Scientist: A leucine near the target's C terminus lies against all three heavy-chain binding loops of this antibody Fv. The target is a prevent-host-death family protein from Nocardiopsaceae, possibly a single domain of it.

Target sequence: MAVIRAEHVEELLRGAVPEPVLVVRRGAAEVVPKARLGDPEYRGALQVVSRQDLVDGEAAEDAAALARNLDATLSKLGG

Starting design: VH: QVQLVQSGAEVKKPGASVKVSCKAFGYNFNASVMHWVRQAPGQGLEWVGWIIPNNGRTNYAQKFQGRVTMTRDTSISTAYMELSRLRSDDTAVYYCARMLIVRTDFDIWGQGTMVTVSS VL: DIQMTQSPSSVSASVGDRVTIACRASESIGNDLNWYQQRPGKAPQLLIYAASNLQSGVPSRFSGSGSGTDFTLTINSLQPEDFATYYCQQLEYGRATFGGGTKLEIK

Computed backbone of the complex, before any changes:
């Protein structure tokens, strides 16, 4: 099963989390507020992409396609 | 403006070590991968390895295992590559290059650091 | 590791010519093949990602195609600034490899 899925990208793009960042921690993807990234539980988590990064990067793809691309790259880095 | 700025040229003797730095500007250093690529005079590009700045994980080309160490200091958005037991065929320009996790390409490159190894 | 073979190693051409450059992977890499241009004395610059997508700011005379093991970069109507060395690159198993390069020279 993919680690990064369309639901994560949907939450990243359109969810209520303020200044959201998609992270991977202990093999699980999660969308968290930027303010939480300094907390001990997220130290060392892989920061994949923020909502702002997608806006700046011309992210025109649908959420499912973007999730597949992110998950494929994550897999190549050893998850 | 997104850019990578590398440390200056180095001249070393065989057997020494060199540590090249690469400072990132204008983007989230922790949400990327930093690759190192070298190019000997008149030759092609040769991948050295990568580091994930946020957690420090590395992966090195087999040729460099045991001689290369990649580190970073996230407080100053800087990546480092150290190459030990230098020999003359390590003479090359060393580049850092950014990869965003959305893709597998290297979209921003540093200006390169010439490392010359001679007796 | 995946071997990337570029051909030709060099090509001589004139302004206005059409040039194609080939890159072959030793095993399938899907469409995850990237192309770079390196002008003399400069760092490489990304041209094409994921086999066929032009990076922002790259002129439309550049195009890429292919999937699996066989890929091409095509430059239509060469301009003086296109005389450079071109490299392909993959990252399939978390270890990048580059092709050996293709030097494009003015005839």

How does the antibody sit?

Colleague: Everything said here about structure and binding is computed, not measured. Numbering runs sequentially along each chain; HC and LC mark the antibody's heavy and light chains, and unmarked residues are the target's. That leucine, Leu77, meets HC Val33, HC Trp50 and HC Met99. Beside it, Lys76 forms salt bridges with LC Asp32 and LC Glu92, while HC Ile101 lies between Leu46 and Val48 on a strand and Thr73 on a helix.

Scientist: With that as the baseline, what about HC Ala31 to Tyr, HC Met99 to Phe and HC Ile101 to Met?

Colleague: That design is expected to be a weaker binder, so the baseline stays. HC Tyr31 spreads beyond Gln47 to Val21, Val48, Val49, Ser50 and Asp53, and HC Phe99 stays on Leu77. However, HC Met101 trades packing against Leu46 and Thr73 for Leu77, and HC Asn28 loses its hydrogen bond to Gln47. No single edit can be blamed.

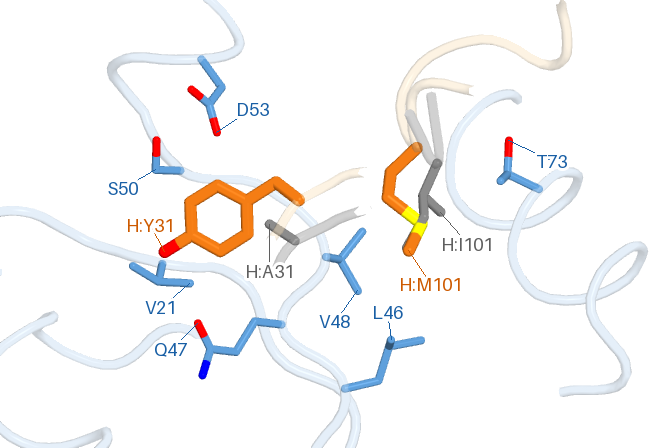
HC Ile101 to Met and HC Ala31 to Tyr near Leu46, Gln47 and Asp53, with old side chains gray, new ones orange and target residues blue. Dashes in these pictures mark polar contacts in a single prediction; the discussion ignores those that don't recur across predictions.

Scientist: And HC Ala31 to His alone?

Colleague: It is expected to help, and becomes the baseline. Alanine only rests against Gln47, whereas histidine also reaches Val21 and hydrogen bonds to Gln47 and Asp53. Pairing a polar ring with these polar side chains probably outweighs the loss of the HC Asn28 bond to Gln47 and of HC Ile101's contact with Leu46.

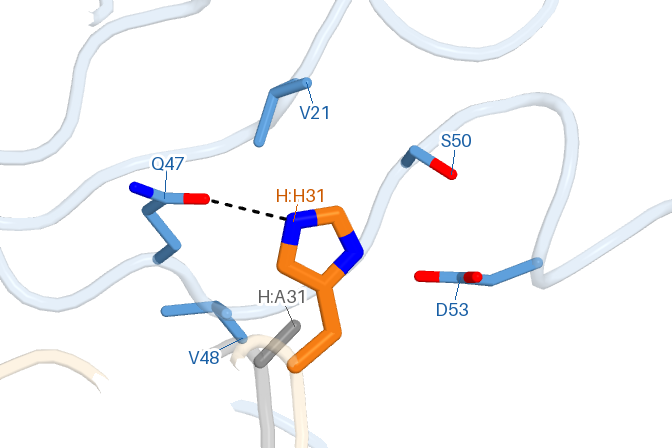
HC Ala31 to His beside Val21, Gln47 and Asp53.

Scientist: What happens with HC Asn30 to Asp and HC Ile101 to Phe?

Colleague: A stronger binder is expected, and both edits carry forward. HC position 30 only grazes Gln47 either way. HC Phe101 keeps the Val48 contact and the bond from its backbone to Thr73, but now packs against Leu46 and Leu77 instead of Thr73. LC Leu91 also settles against Lys76 and Leu77, though HC Val33 slips off Leu77. The large nonpolar ring plausibly fills the space between strand and helix.

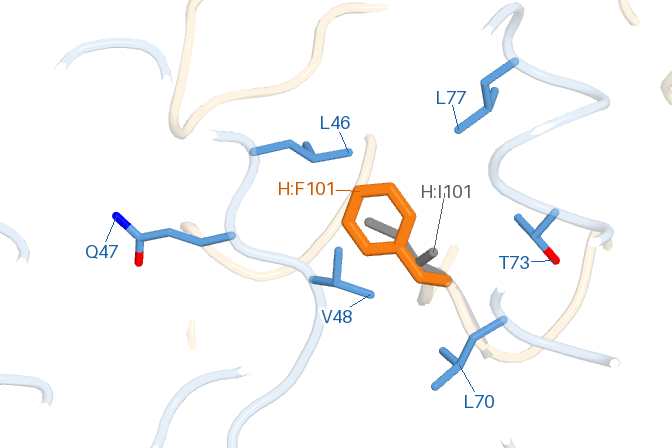
HC Ile101 to Phe among Leu46, Val48, Thr73 and Leu77.

Scientist: How about HC Asp30 to Gly, HC Asn54 to Gly and LC Tyr93 to Gly?

Colleague: Predicted binding is about the same, so the baseline holds. HC Gly54 gives up packing against Leu46 and Gln47 and a bond to the Gln47 backbone; the other two positions hardly touch the target to begin with. The contacts don't explain why those losses cost so little.

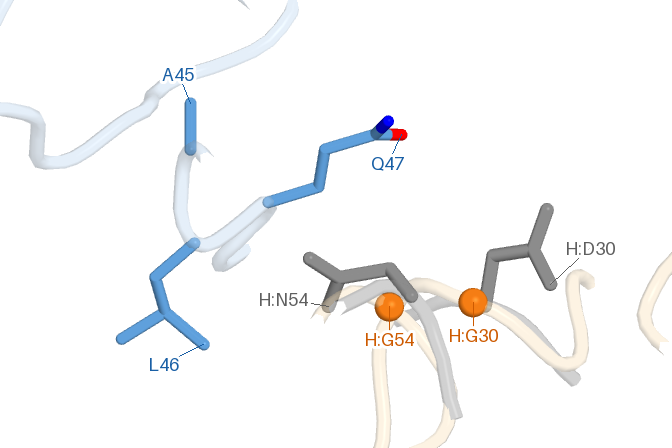
HC Asn54 to Gly and HC Asp30 to Gly near Ala45, Leu46 and Gln47.

Scientist: What does HC Asn54 to Asp do?

Colleague: It is expected to make little difference and is not kept. Aspartate resembles asparagine in shape and makes the same contacts with Leu46 and Gln47, although HC Ile52 comes away from Leu46.

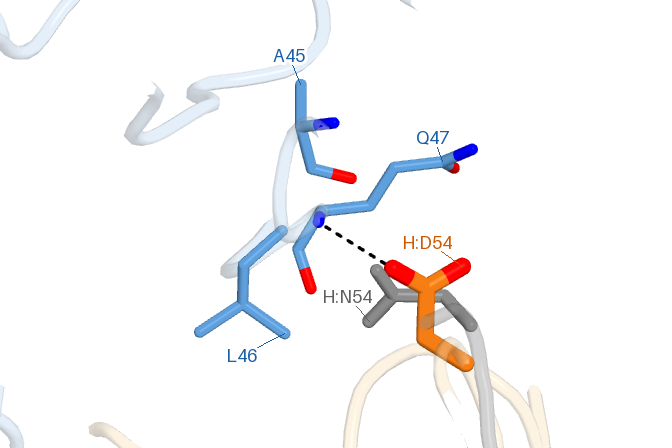
HC Asn54 to Asp beside Ala45, Leu46 and Gln47.

Scientist: And HC Arg103 to Ile with LC Leu91 to Glu?

Colleague: This pair is expected to hurt badly and is dropped. HC position 103 loses only a glancing contact with Thr73. LC Glu91 gives up leucine's packing against Lys76 and Leu77, and neighboring LC Glu92 loses its salt bridge to Lys76. An acid might seem a good partner for lysine, but here it probably puts charge where the target needs nonpolar cover.

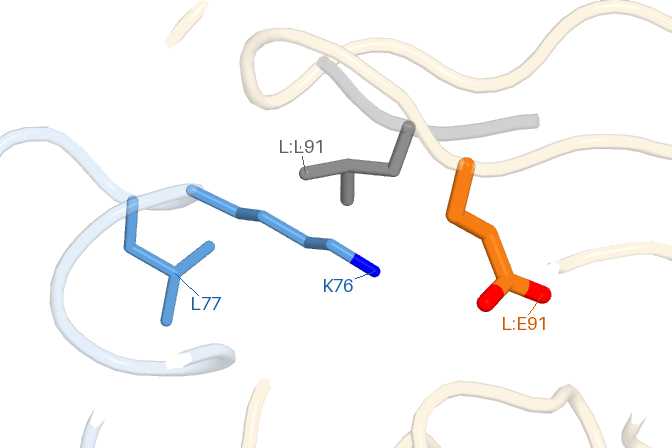
LC Leu91 to Glu next to Lys76 and Leu77.

Scientist: Suppose the edits are HC Arg57 to Ser, HC Phe101 to Asn and LC Tyr93 to Phe.

Colleague: Then the design is expected to be a weaker binder, and the baseline stands. Short HC Ser57 loses arginine's hydrogen bond to the Leu77 backbone. HC Asn101 gains one to the Val48 backbone but leaves Leu46 and Leu77. Either loss could matter, while LC position 93 remains at the fringe of Lys76.

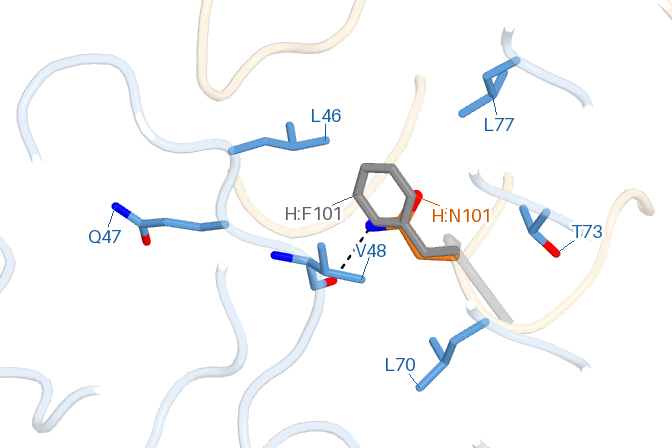
HC Phe101 to Asn among Leu46, Val48, Thr73 and Leu77.

Scientist: What of HC Asn54 to Tyr with HC Phe101 to Leu?

Colleague: A much weaker binder is expected, so neither stays. HC Tyr54 shifts from Gln47 toward Ala45 and bonds to the Leu46 backbone instead. HC Leu101 touches Val48 and Thr73 but misses Leu46 and Leu77, and LC Leu91 loses its packing too. Being hydrophobic may not be enough at HC position 101, though the tyrosine could share the blame.

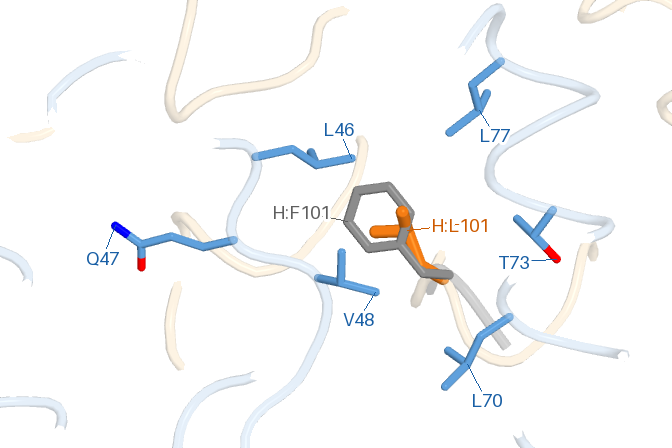
HC Phe101 to Leu with Leu46, Val48, Thr73 and Leu77.

Scientist: And HC Val33 to Met with HC Phe101 to His?

Colleague: Together they are expected to hurt greatly, leaving the baseline unchanged. HC Met33 reaches Leu77 more fully than valine does, but HC His101 loses Leu46 and Leu77, and LC Leu91 again pulls away. A smaller, polar ring seems a poor match for these leucines.

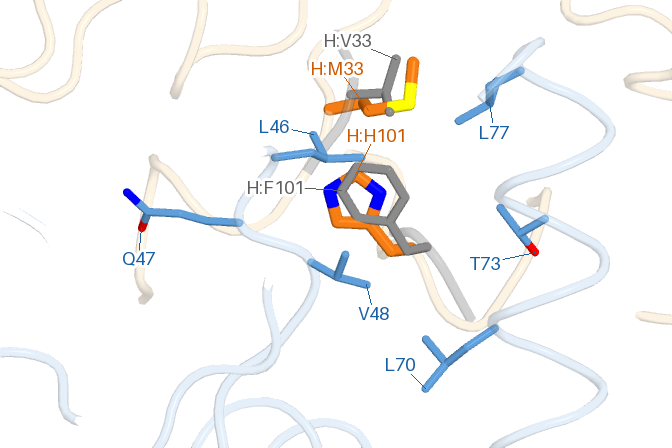
HC Phe101 to His and HC Val33 to Met near Leu46, Val48 and Leu77.

Scientist: How does HC Thr104 to Trp fare?

Colleague: It is expected to hurt and is left out. Threonine just brushes Thr73 and Lys76, while tryptophan presses against both and Leu77. Meanwhile, LC Leu91 loses Leu77 and LC Glu92 stops packing against Lys76, so the added bulk may crowd out useful contacts.

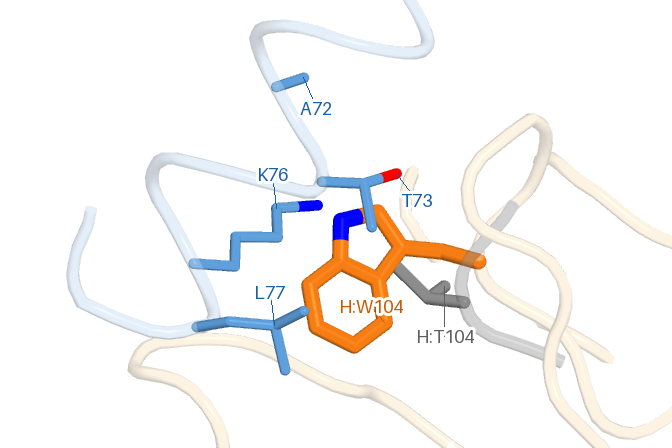
HC Thr104 to Trp beside Thr73, Lys76 and Leu77.

Scientist: What about LC Asp32 to Tyr?

Colleague: No real change in binding is expected, and the baseline stays. A salt bridge to Lys76 gives way to packing against Ala72 and Lys76, while LC Leu91 loses Leu77. Lysine's long hydrocarbon stem can accept an aromatic neighbor, which may offset the lost charge pair.

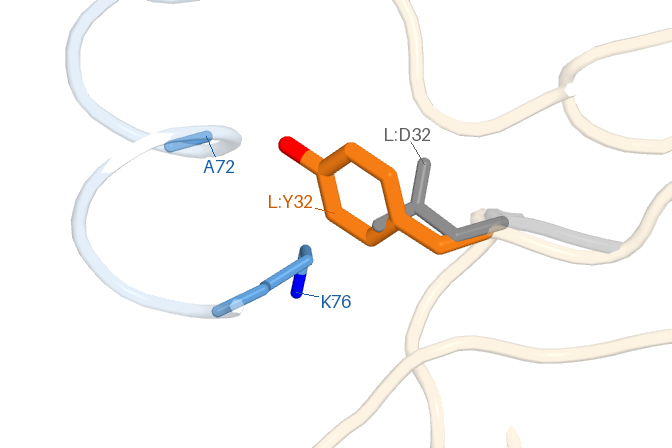
LC Asp32 to Tyr near Ala72 and Lys76.

Scientist: And HC His31 to Ile with HC Phe101 to Met?

Colleague: That design is expected to be a weaker binder and is set aside. HC Ile31 adds Val48 and Val49 contacts but cannot make histidine's hydrogen bonds to Gln47 and Asp53. HC Met101 keeps phenylalanine's partners and adds packing against Thr73 and Leu74, though LC Leu91 loses Leu77. The missing bonds or methionine's flexibility may outweigh the wider contact.

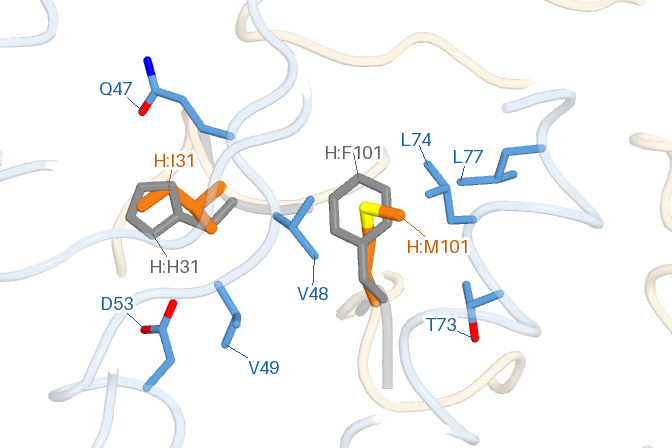
HC Phe101 to Met and HC His31 to Ile among Gln47, Val48, Asp53 and Leu77.

Scientist: What comes of LC Gly94 to Tyr?

Colleague: It is expected to be roughly neutral and is not adopted. The backbone-to-backbone bond with Lys76 survives, and the ring adds contact with Leu77 and Gly78. That gain may be cancelled by lost packing of HC Ile52 against Leu46 and LC Glu92 against Lys76.

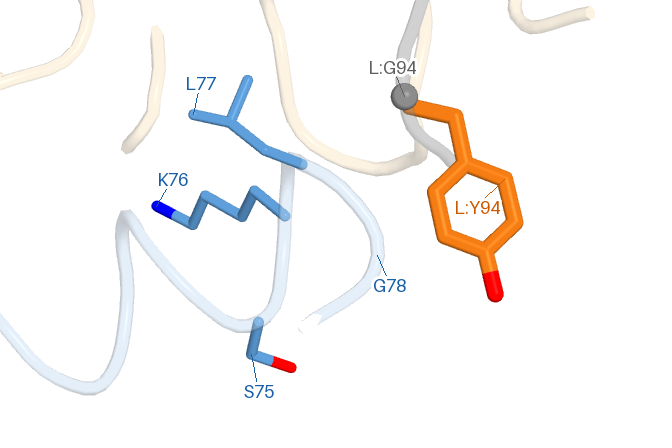
LC Gly94 to Tyr beside Lys76, Leu77 and Gly78.

Scientist: How about HC Asp30 to Thr, HC Asn54 to Ser and LC Leu91 to Phe?

Colleague: These are expected to help, giving a new baseline. HC Thr30 turns a marginal contact with Gln47 into a hydrogen bond. HC Ser54 lets go of Leu46 but keeps the bond to the Gln47 backbone. LC Phe91 covers Lys76 and Leu77 as leucine does, and HC Val33 regains Leu77, though LC Glu92 packs less against Lys76. The new bond and the larger nonpolar face are both plausible causes, but cannot be separated.

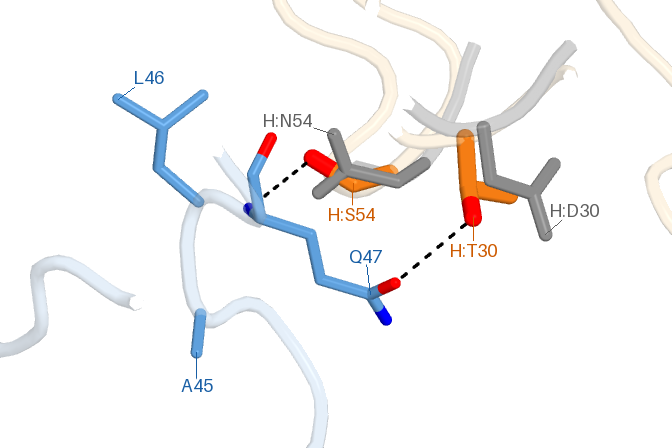
HC Asn54 to Ser and HC Asp30 to Thr near Ala45, Leu46 and Gln47.

Scientist: And LC Gly94 to Glu?

Colleague: Binding is expected to stay much the same, so glycine remains. Glutamate preserves the backbone bond to Lys76 and touches Gly78, while HC Val102 loses contact with Leu66.

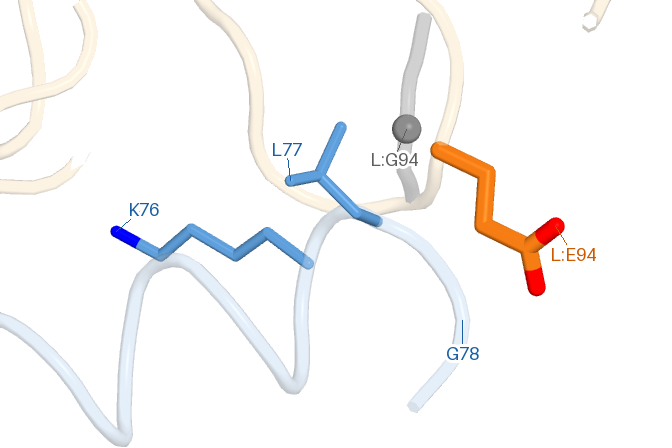
LC Gly94 to Glu next to Lys76, Leu77 and Gly78.

Scientist: What about LC Tyr93 to Asn with LC Gly94 to Ser?

Colleague: They are expected neither to help nor to hurt appreciably, and the baseline holds. LC position 93 still only skims Lys76. LC Ser94 keeps its backbone bond and adds one from its hydroxyl to the Lys76 backbone. This position seems to work through its main chain, which would explain its tolerance of tyrosine, glutamate and serine.

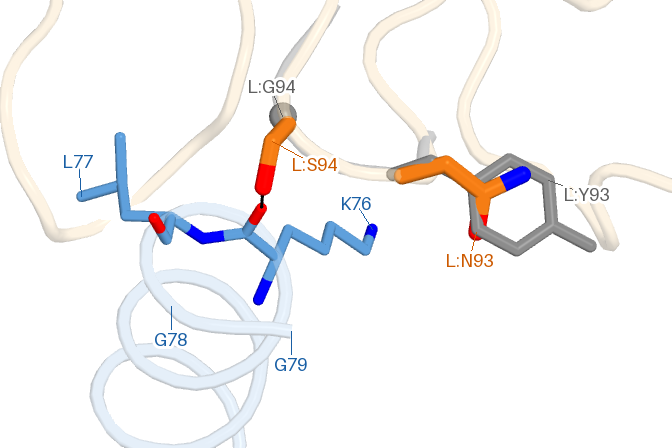
LC Gly94 to Ser and LC Tyr93 to Asn near Lys76, Leu77, Gly78 and Gly79.

Scientist: Which design ranks highest overall?

Colleague: The one carrying HC Asn30 to Thr, HC Ala31 to His, HC Asn54 to Ser, HC Ile101 to Phe and LC Leu91 to Phe. It is expected to be a far stronger binder than the start, and its interface is predicted with confidence.

Its sequence: VH: QVQLVQSGAEVKKPGASVKVSCKAFGYNFTHSVMHWVRQAPGQGLEWVGWIIPSNGRTNYAQKFQGRVTMTRDTSISTAYMELSRLRSDDTAVYYCARMLFVRTDFDIWGQGTMVTVSS VL: DIQMTQSPSSVSASVGDRVTIACRASESIGNDLNWYQQRPGKAPQLLIYAASNLQSGVPSRFSGSGSGTDFTLTINSLQPEDFATYYCQQFEYGRATFGGGTKLEIK

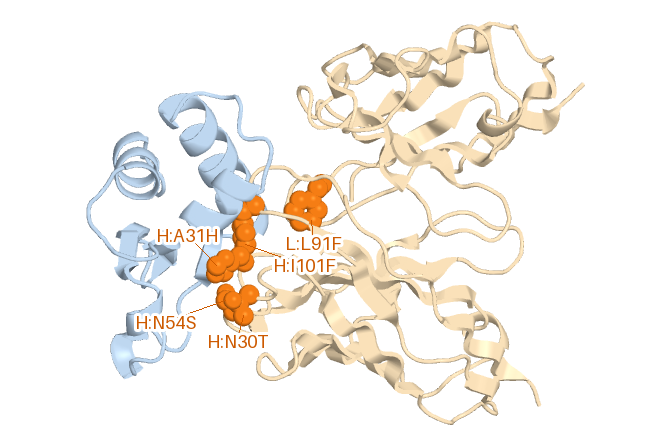
The whole final complex, with the target pale blue, the binder pale orange and side chains that differ from the start as orange spheres.

Scientist: So what does this target want from a binder?

Colleague: The predictions favor nonpolar cover around Leu77: phenylalanine at HC position 101, reaching across to Leu46 and Val48, and phenylalanine or leucine at LC position 91. Both preferences are inferred from combined edits. At Gln47 and Asp53 they favor hydrogen bonding, most clearly from HC His31 and possibly from HC Thr30. Lys76 keeps its salt bridges in the best design, although tyrosine can stand in for LC Asp32.

LC position 94 accepts varied side chains, and HC position 54 accepts several small ones. The predictions disfavor tryptophan at HC position 104, along with designs that put an acid at LC position 91 or replace HC Phe101 with something smaller, more polar or more flexible. They favor matching the chemistry of each patch over simply touching more of the target.